The target was the gamma-butyrobetaine hydroxylase-like N-terminal domain-containing protein from bacteria.

Target sequence: MDHFPTKISANRTNRILTIEWDDGHVSQYPFGLLRAACPCASCRGGHEYMRSEPDEEVFEVNLPESPATRMKKLEAVGSYAITIEWEDGHHFGIFNWHYLRKLCPCEICRPSK

Starting nanobody, numbered sequentially along the chain: QVQLVESGGGLVQPGGSLRLSCAASGFTFSYSAMNWVRQPPGKGLEWVSGIHPKGNKTTYADSVEGRFTIIRDNDKKMVYLQMTSLKTEDTAVYYCARYLITIDGEELDHEGQGTQVTVSS

Predicted complex (target, then binder):
């Protein structure tokens, strides 16, 4: 099922990226989760490991406040994604909408069991 | 190069109607959600309405729901905003956009020049 954002808001004080989706769902992503889940080739161990879905282990990691988890820039990539530049200079991850929806950490999207 | 060109604004009395148009080029229009956002005088941008790439789902801000209708035509690469029952608080510059992105409440991009809607008696 395709989901598209209507609004993407970063709050750097609270360190949360919020995405409001076209189905009315609202996703809130701690910056530590976004950095841990960066989908770029270097973060995922090479070009052949780039995947359309986040690894399950990233949800157990909430990286602490540091230059690697301070958002410097947030930019659109075409009609299908965003990219984030972090204060440590890392900027290679392209977070497409499918990936971001699968990364949503809320209890509806990731029920506890 | 992405281009979004808004038109159809004007001066209208409260209770009146307008239809805004947005012509899109430079990207695969049918793959993109489209939105209307507006900037009231002296204020930041606020999201108004959005429409799914297929045109099968629309969403609206509470302040306009029931009064505004967003429509798309993928063959013509056009988005429209049909506005009815206009109020003075609807006065703003209206922009179409692929999505609204903000950092700390500050708008990063809008791609068109916008079209002015003024609702005044």

Everything said here about structures and binding comes from computed predictions, not measurements.

The first step changed binder isoleucine 103, which lay against target Arg12 and Leu74, to methionine. The modelled interface improved, and the variant became the parent sequence. Met103 kept both contacts and also reached target Ala10, Met71 and Lys73, so a longer, flexible side chain probably covered this patch better. Elsewhere, binder Lys57 gained a salt bridge to target Asp22, while binder Thr102 lost its hydrogen bond to target Ser9.

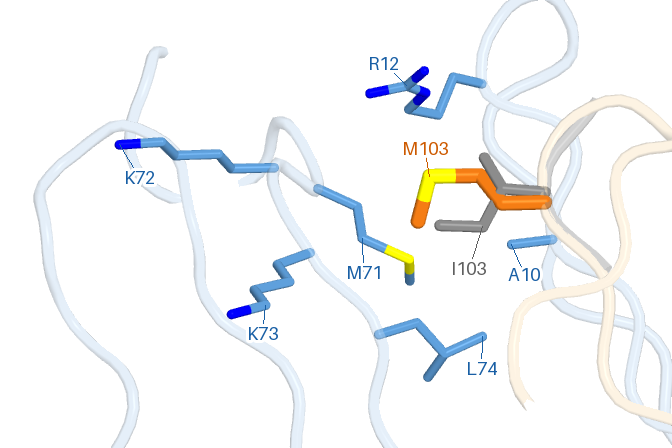
Isoleucine 103 (gray) to methionine (orange), with target residues in blue, including Ala10, Arg12, Met71 and Leu74. Throughout, dashed lines are the polar contacts of just the one model drawn; the text follows the consensus of the predictions, so the two can differ.

Next came tyrosine 99 to serine. The tyrosine touched target Ala76, Ser79 and Trp97 and hydrogen-bonded to the Gly78 backbone. The modelled interface deteriorated sharply, so the replacement was dropped. The nanobody could no longer be placed reliably, perhaps because serine was too short to reach the target loop around Gly78.

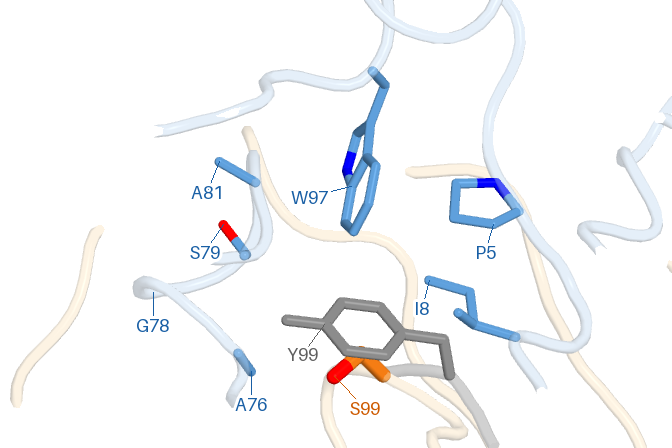
Tyrosine 99 to serine, with target Ala76, Gly78, Ser79 and Trp97.

Binder asparagine 56, which only grazed target Met1, was changed to isoleucine. This left the modelled interface essentially unchanged, and the parent sequence stood. Ile56 did settle against Met1, but contact with a presumably mobile chain end may have been worth little.

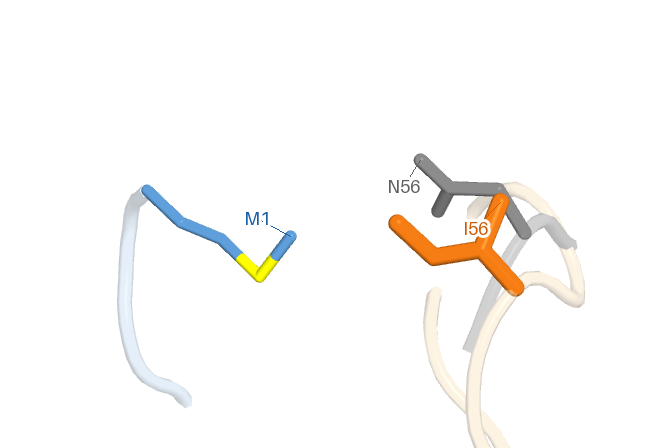
Asparagine 56 to isoleucine, beside target Met1.

The following step took isoleucine 101, in contact with target Ile8 and Leu74, to leucine. The modelled interface improved, and Leu101 was carried forward. It held the same contacts and added target Glu75, suggesting that a side chain branching farther from the backbone fitted better between these strands. Binder Tyr99 also shifted, leaving target Ala76, Gly78 and Ser79 for Pro5, Thr6 and Ile8, so the benefit may not have been purely local.

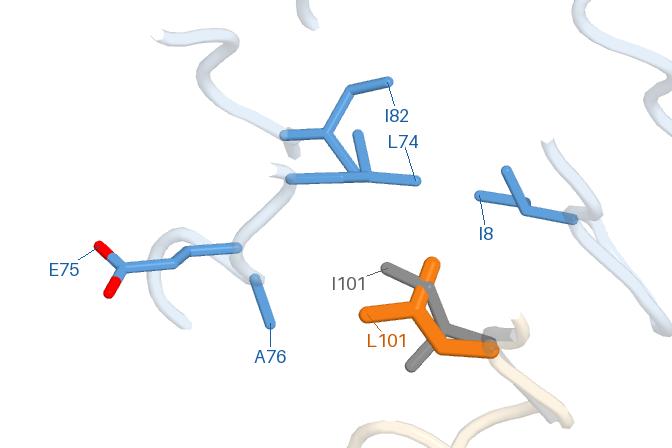
Isoleucine 101 to leucine, with target Ile8, Leu74, Glu75 and Ala76.

Tyrosine 99, now resting on target Pro5, Thr6, Ile8 and Trp97, was then changed to arginine. The modelled interface improved greatly, and Arg99 joined the parent sequence. It gave up the ring's packing and hydrogen-bonded to the target Gly78 backbone, a bond that binder Arg98 lost. Binder Leu101 gained target Ala76, while binder Met103 left target Lys73 and Leu74. A long hydrogen-bond donor plausibly suited this loop, although the contacts alone did not explain so large a gain.

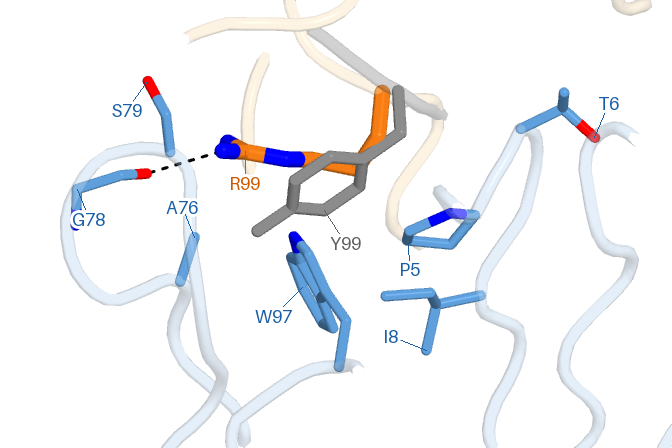
Tyrosine 99 to arginine, with target Pro5, Ile8, Gly78 and Trp97.

Phenylalanine 27 to histidine altered a binder residue that only brushed target Ser79. A severe deterioration of the modelled interface followed, and phenylalanine stayed. His27 made no stable target contact. Binder Ser32, Ala33 and Trp47 lost their respective contacts with target Ser79, Phe4 and Thr6, though binder Ala33 picked up target Thr6 and binder Met103 regained target Lys73. Phe27 probably supported its own loop from within, which would make it important despite little direct contact.

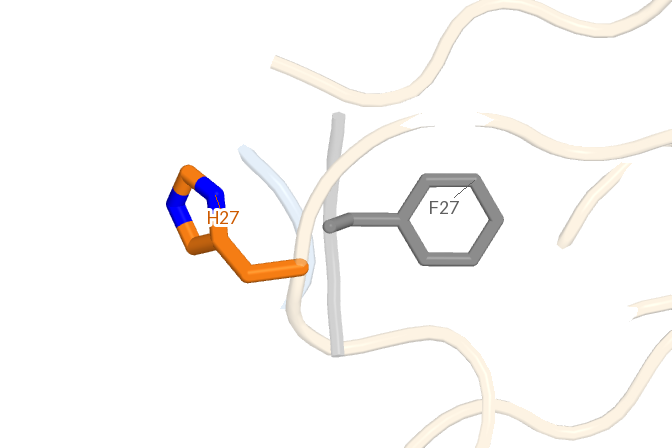
Phenylalanine 27 to histidine, with the old binder laid onto the new pose and no target residue near enough to draw.

Binder histidine 52, which sat against target Phe4, was changed to arginine. This improved the modelled interface and was kept. Arg52 still lay on target Phe4 and added hydrogen bonds to His3 and the Asp2 backbone, plus a salt bridge to Asp22. Its aliphatic stem apparently preserved the packing while its charged tip engaged the surrounding polar groups.

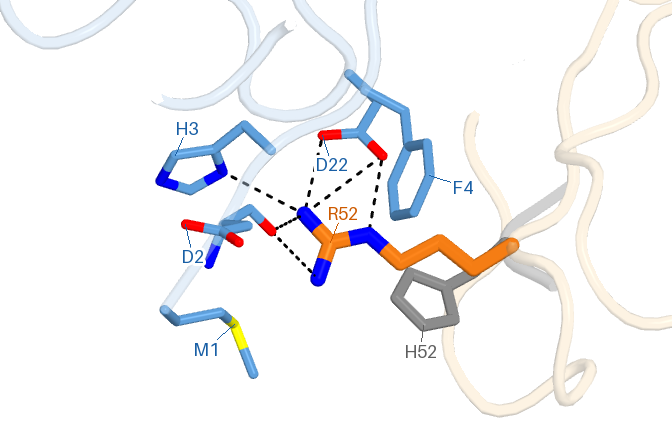
Histidine 52 to arginine, with target Asp2, His3, Phe4 and Asp22.

Another step changed leucine 100 to methionine. The leucine touched target Lys7, and its backbone paired with those of target Thr6 and Ile8. The modelled interface held level, so leucine was retained. Met100 made the same contacts, as might be expected where the main chain does most of the work.

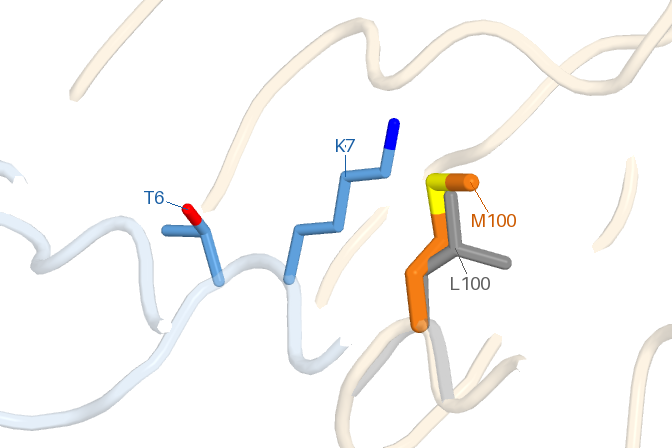
Leucine 100 to methionine, beside target Thr6 and Lys7.

Aspartate 104 to methionine came next. The aspartate paired backbones with target Ala10 and engaged target Arg12 through packing, a salt bridge and a hydrogen bond to its backbone. The modelled interface deteriorated badly, and the replacement was discarded. No dependable binding pose emerged. Methionine could supply neither the charge nor the carboxylate's hydrogen bonding, which had probably anchored this end of the binder loop.

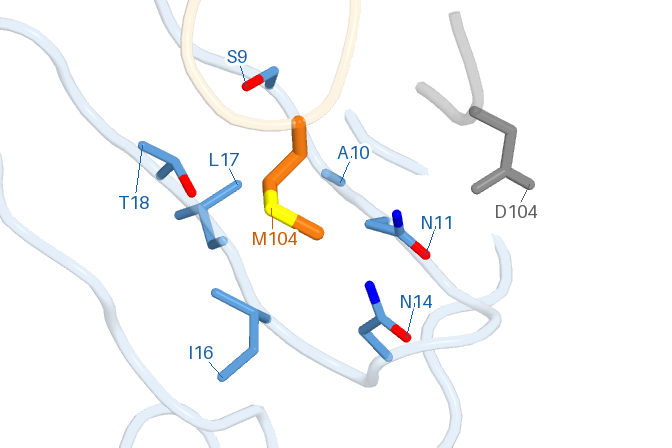
Aspartate 104 to methionine, laid onto the earlier design's pose, with target Ser9, Ala10 and Asn11.

Binder arginine 98, hydrogen-bonded to target Ser79, was changed to glutamine. There was no appreciable change in the modelled interface, and the parent sequence remained. Gln98 only skimmed target Gly78 and Ser79, and binder Ser32 also lost its bond to Ser79. Those hydrogen bonds therefore seemed to contribute little.

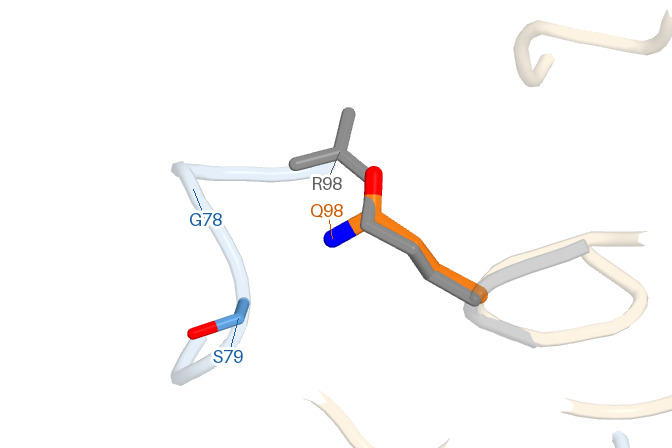
Arginine 98 to glutamine, near target Gly78 and Ser79.

Lysine 57, by now scarcely in contact with target Asp22, was changed to arginine. The modelled interface again stayed about the same, and lysine was kept. Arg57 hydrogen-bonded to the Asp22 backbone, but that bond may merely have replaced similar ones with water.

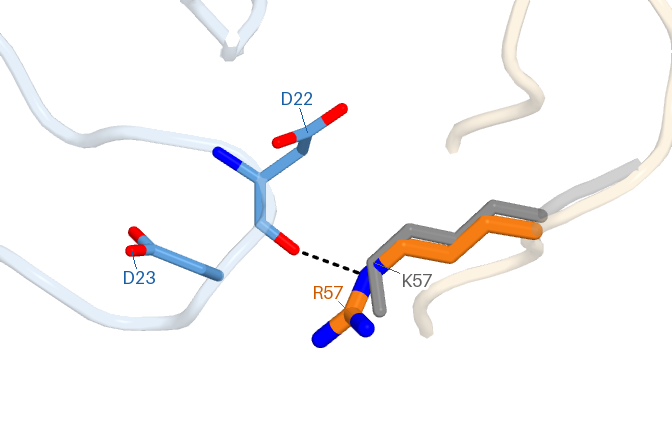
Lysine 57 to arginine, near target Asp22 and Asp23.

Alanine 33 to isoleucine enlarged a binder side chain that touched target Phe4. The modelled interface deteriorated, so alanine stayed. Ile33 reached target Asp22 as well as Phe4. Its nonpolar bulk may have crowded the site or shielded the aspartate's charge from water.

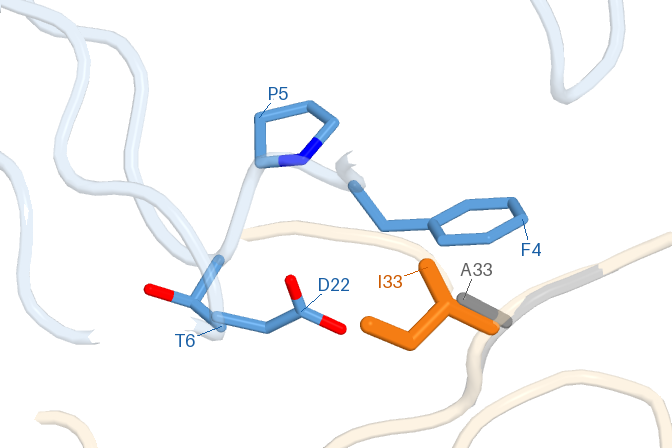
Alanine 33 to isoleucine, with target Phe4, Pro5, Thr6 and Asp22.

Arginine 52, with its contacts to target Asp2, His3, Phe4 and Asp22, was then changed to glycine. The result was a deterioration of the modelled interface, and the variant was set aside. Gly52 had no lasting contact with the target. Binder Lys57 formed a salt bridge to target Asp22 instead, which apparently could not make up for the missing network.

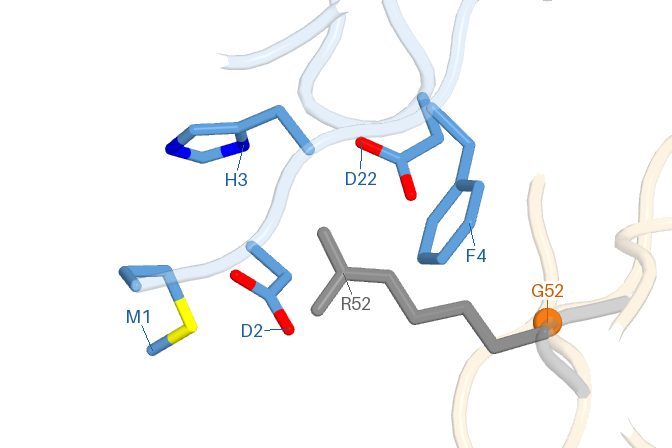
Arginine 52 to glycine, with target Asp2, His3, Phe4 and Asp22.

The same arginine 52, bridging the target's N-terminal segment and Asp22, was also changed to tyrosine. Here the modelled interface deteriorated steeply, and arginine remained. Tyr52 touched target Phe4 and Asp22 and hydrogen-bonded to the latter, but lacked the salt bridge and the bonds to Asp2 and His3. Since glycine lacked these too and cost less, the rigid ring may also have fitted poorly.

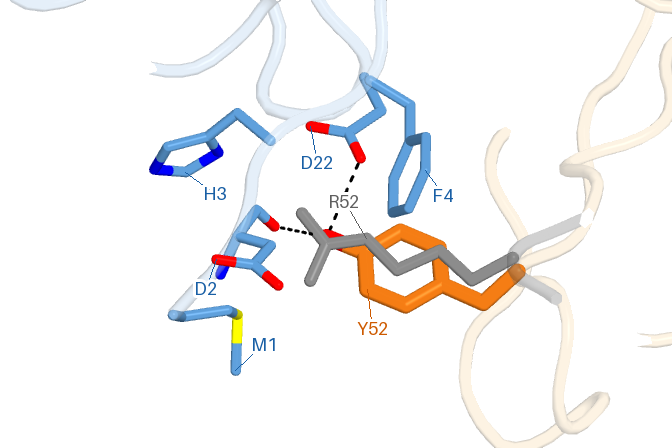
Arginine 52 to tyrosine, with target Asp2, His3, Phe4 and Asp22.

Binder methionine 103, then lying against target Ala10, Arg12 and Met71, was changed to leucine. The modelled interface was about as good as before, and the parent sequence was kept. Leu103 touched Ala10 and Arg12 but not Met71, suggesting that the Met71 contact was dispensable.

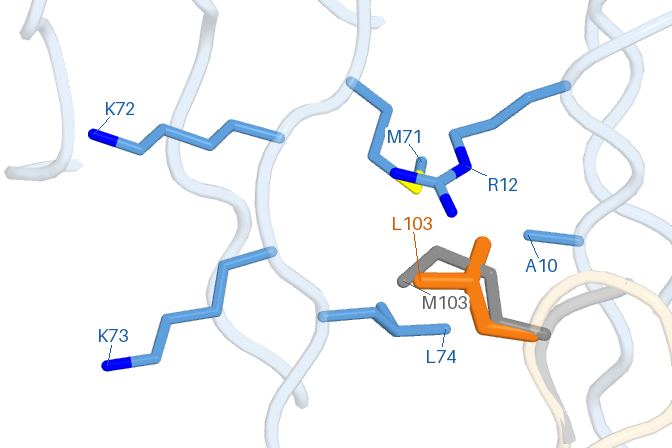
Methionine 103 to leucine, with target Ala10, Arg12 and Met71.

Leucine 101 to methionine replaced a residue nestled among target Ile8, Leu74, Glu75 and Ala76. This made little difference to the modelled interface and was not adopted. Met101 additionally reached target Ile82, and binder Met103 regained target Lys73 and Leu74. The cost of ordering a more flexible side chain may have offset the extra packing.

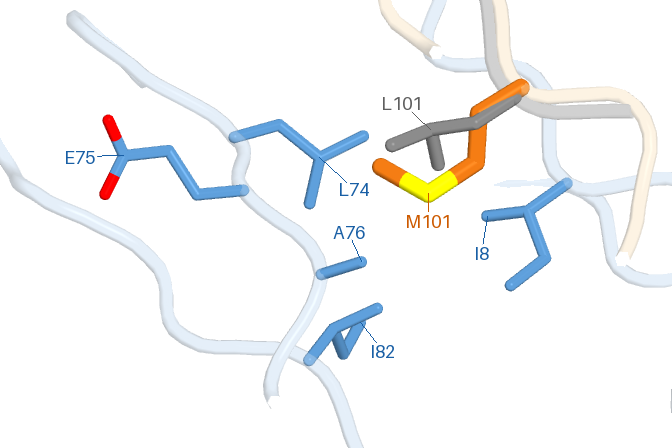
Leucine 101 to methionine, with target Ile8, Leu74, Ala76 and Ile82.

Leucine 101, on that same patch around target Ile8 and Leu74, was changed to tryptophan. The modelled interface deteriorated markedly, and leucine stayed. Trp101 touched the same target residues as methionine had, but binder Arg99 lost its bond to target Gly78 and moved against target Ile8. The bulky indole probably displaced this neighbour.

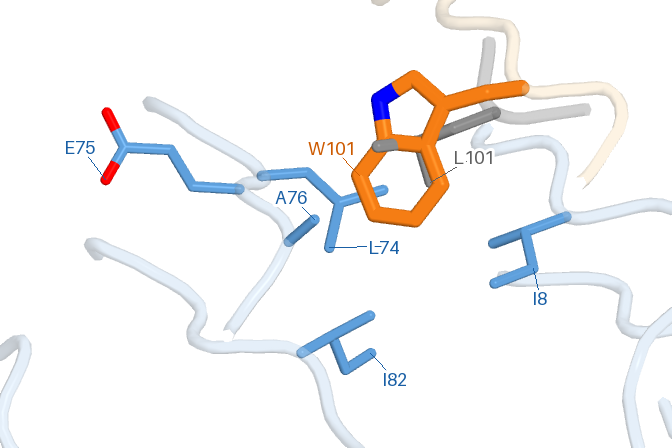
Leucine 101 to tryptophan, with target Ile8, Leu74, Ala76 and Ile82.

Binder leucine 108, which leaned on target Leu74, was changed to aspartate. The modelled interface deteriorated, and the replacement was rejected. Asp108 found no consistent partner, while binder Met103 shifted from target Ala10 toward Lys73 and Leu74. A short, charged side chain was presumably a poor match for this nonpolar spot.

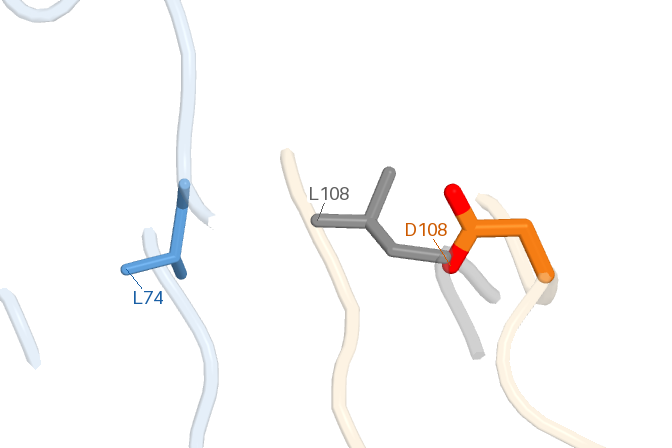
Leucine 108 to aspartate, beside target Leu74.

The best design combined histidine 52 to arginine, tyrosine 99 to arginine, isoleucine 101 to leucine and isoleucine 103 to methionine. Its modelled interface was greatly improved over the start and was predicted with confidence.

Final sequence: QVQLVESGGGLVQPGGSLRLSCAASGFTFSYSAMNWVRQPPGKGLEWVSGIRPKGNKTTYADSVEGRFTIIRDNDKKMVYLQMTSLKTEDTAVYYCARRLLTMDGEELDHEGQGTQVTVSS

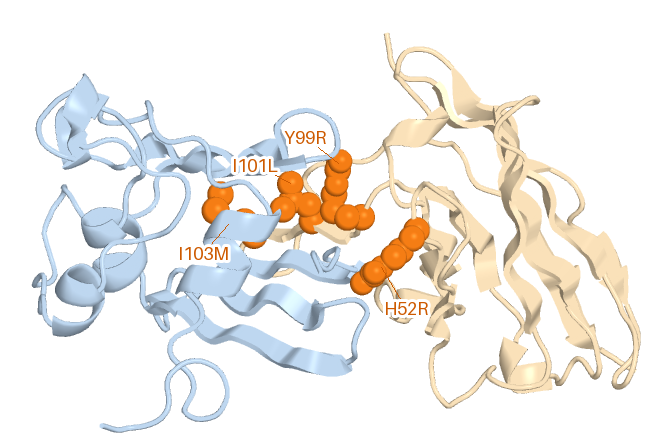
The final complex, with the target pale blue, the binder pale orange and the side chains that differ from the start as orange spheres.

For this target, the predictions favored a binder whose residues 100, 102 and 104 paired backbones with the target strand from Thr6 to Ala10. Around that pairing, they favored aspartate at 104 for target Arg12, arginine at 99 for the target Gly78 backbone, and arginine at 52 to cover target Phe4 while reaching Asp22. The target surface around Ile8, Ala10 and Leu74 suited medium-sized nonpolar side chains: leucine or methionine at binder positions 101 and 103, and leucine at 108. A small alanine at 33 and phenylalanine at 27 were also worth keeping.

The predictions argued against serine at binder position 99, tryptophan at 101, extra bulk at 33, glycine or tyrosine at 52, a nonpolar replacement at 104 and a negative charge at 108. Added contacts at binder positions 56 and 57 brought no predicted benefit.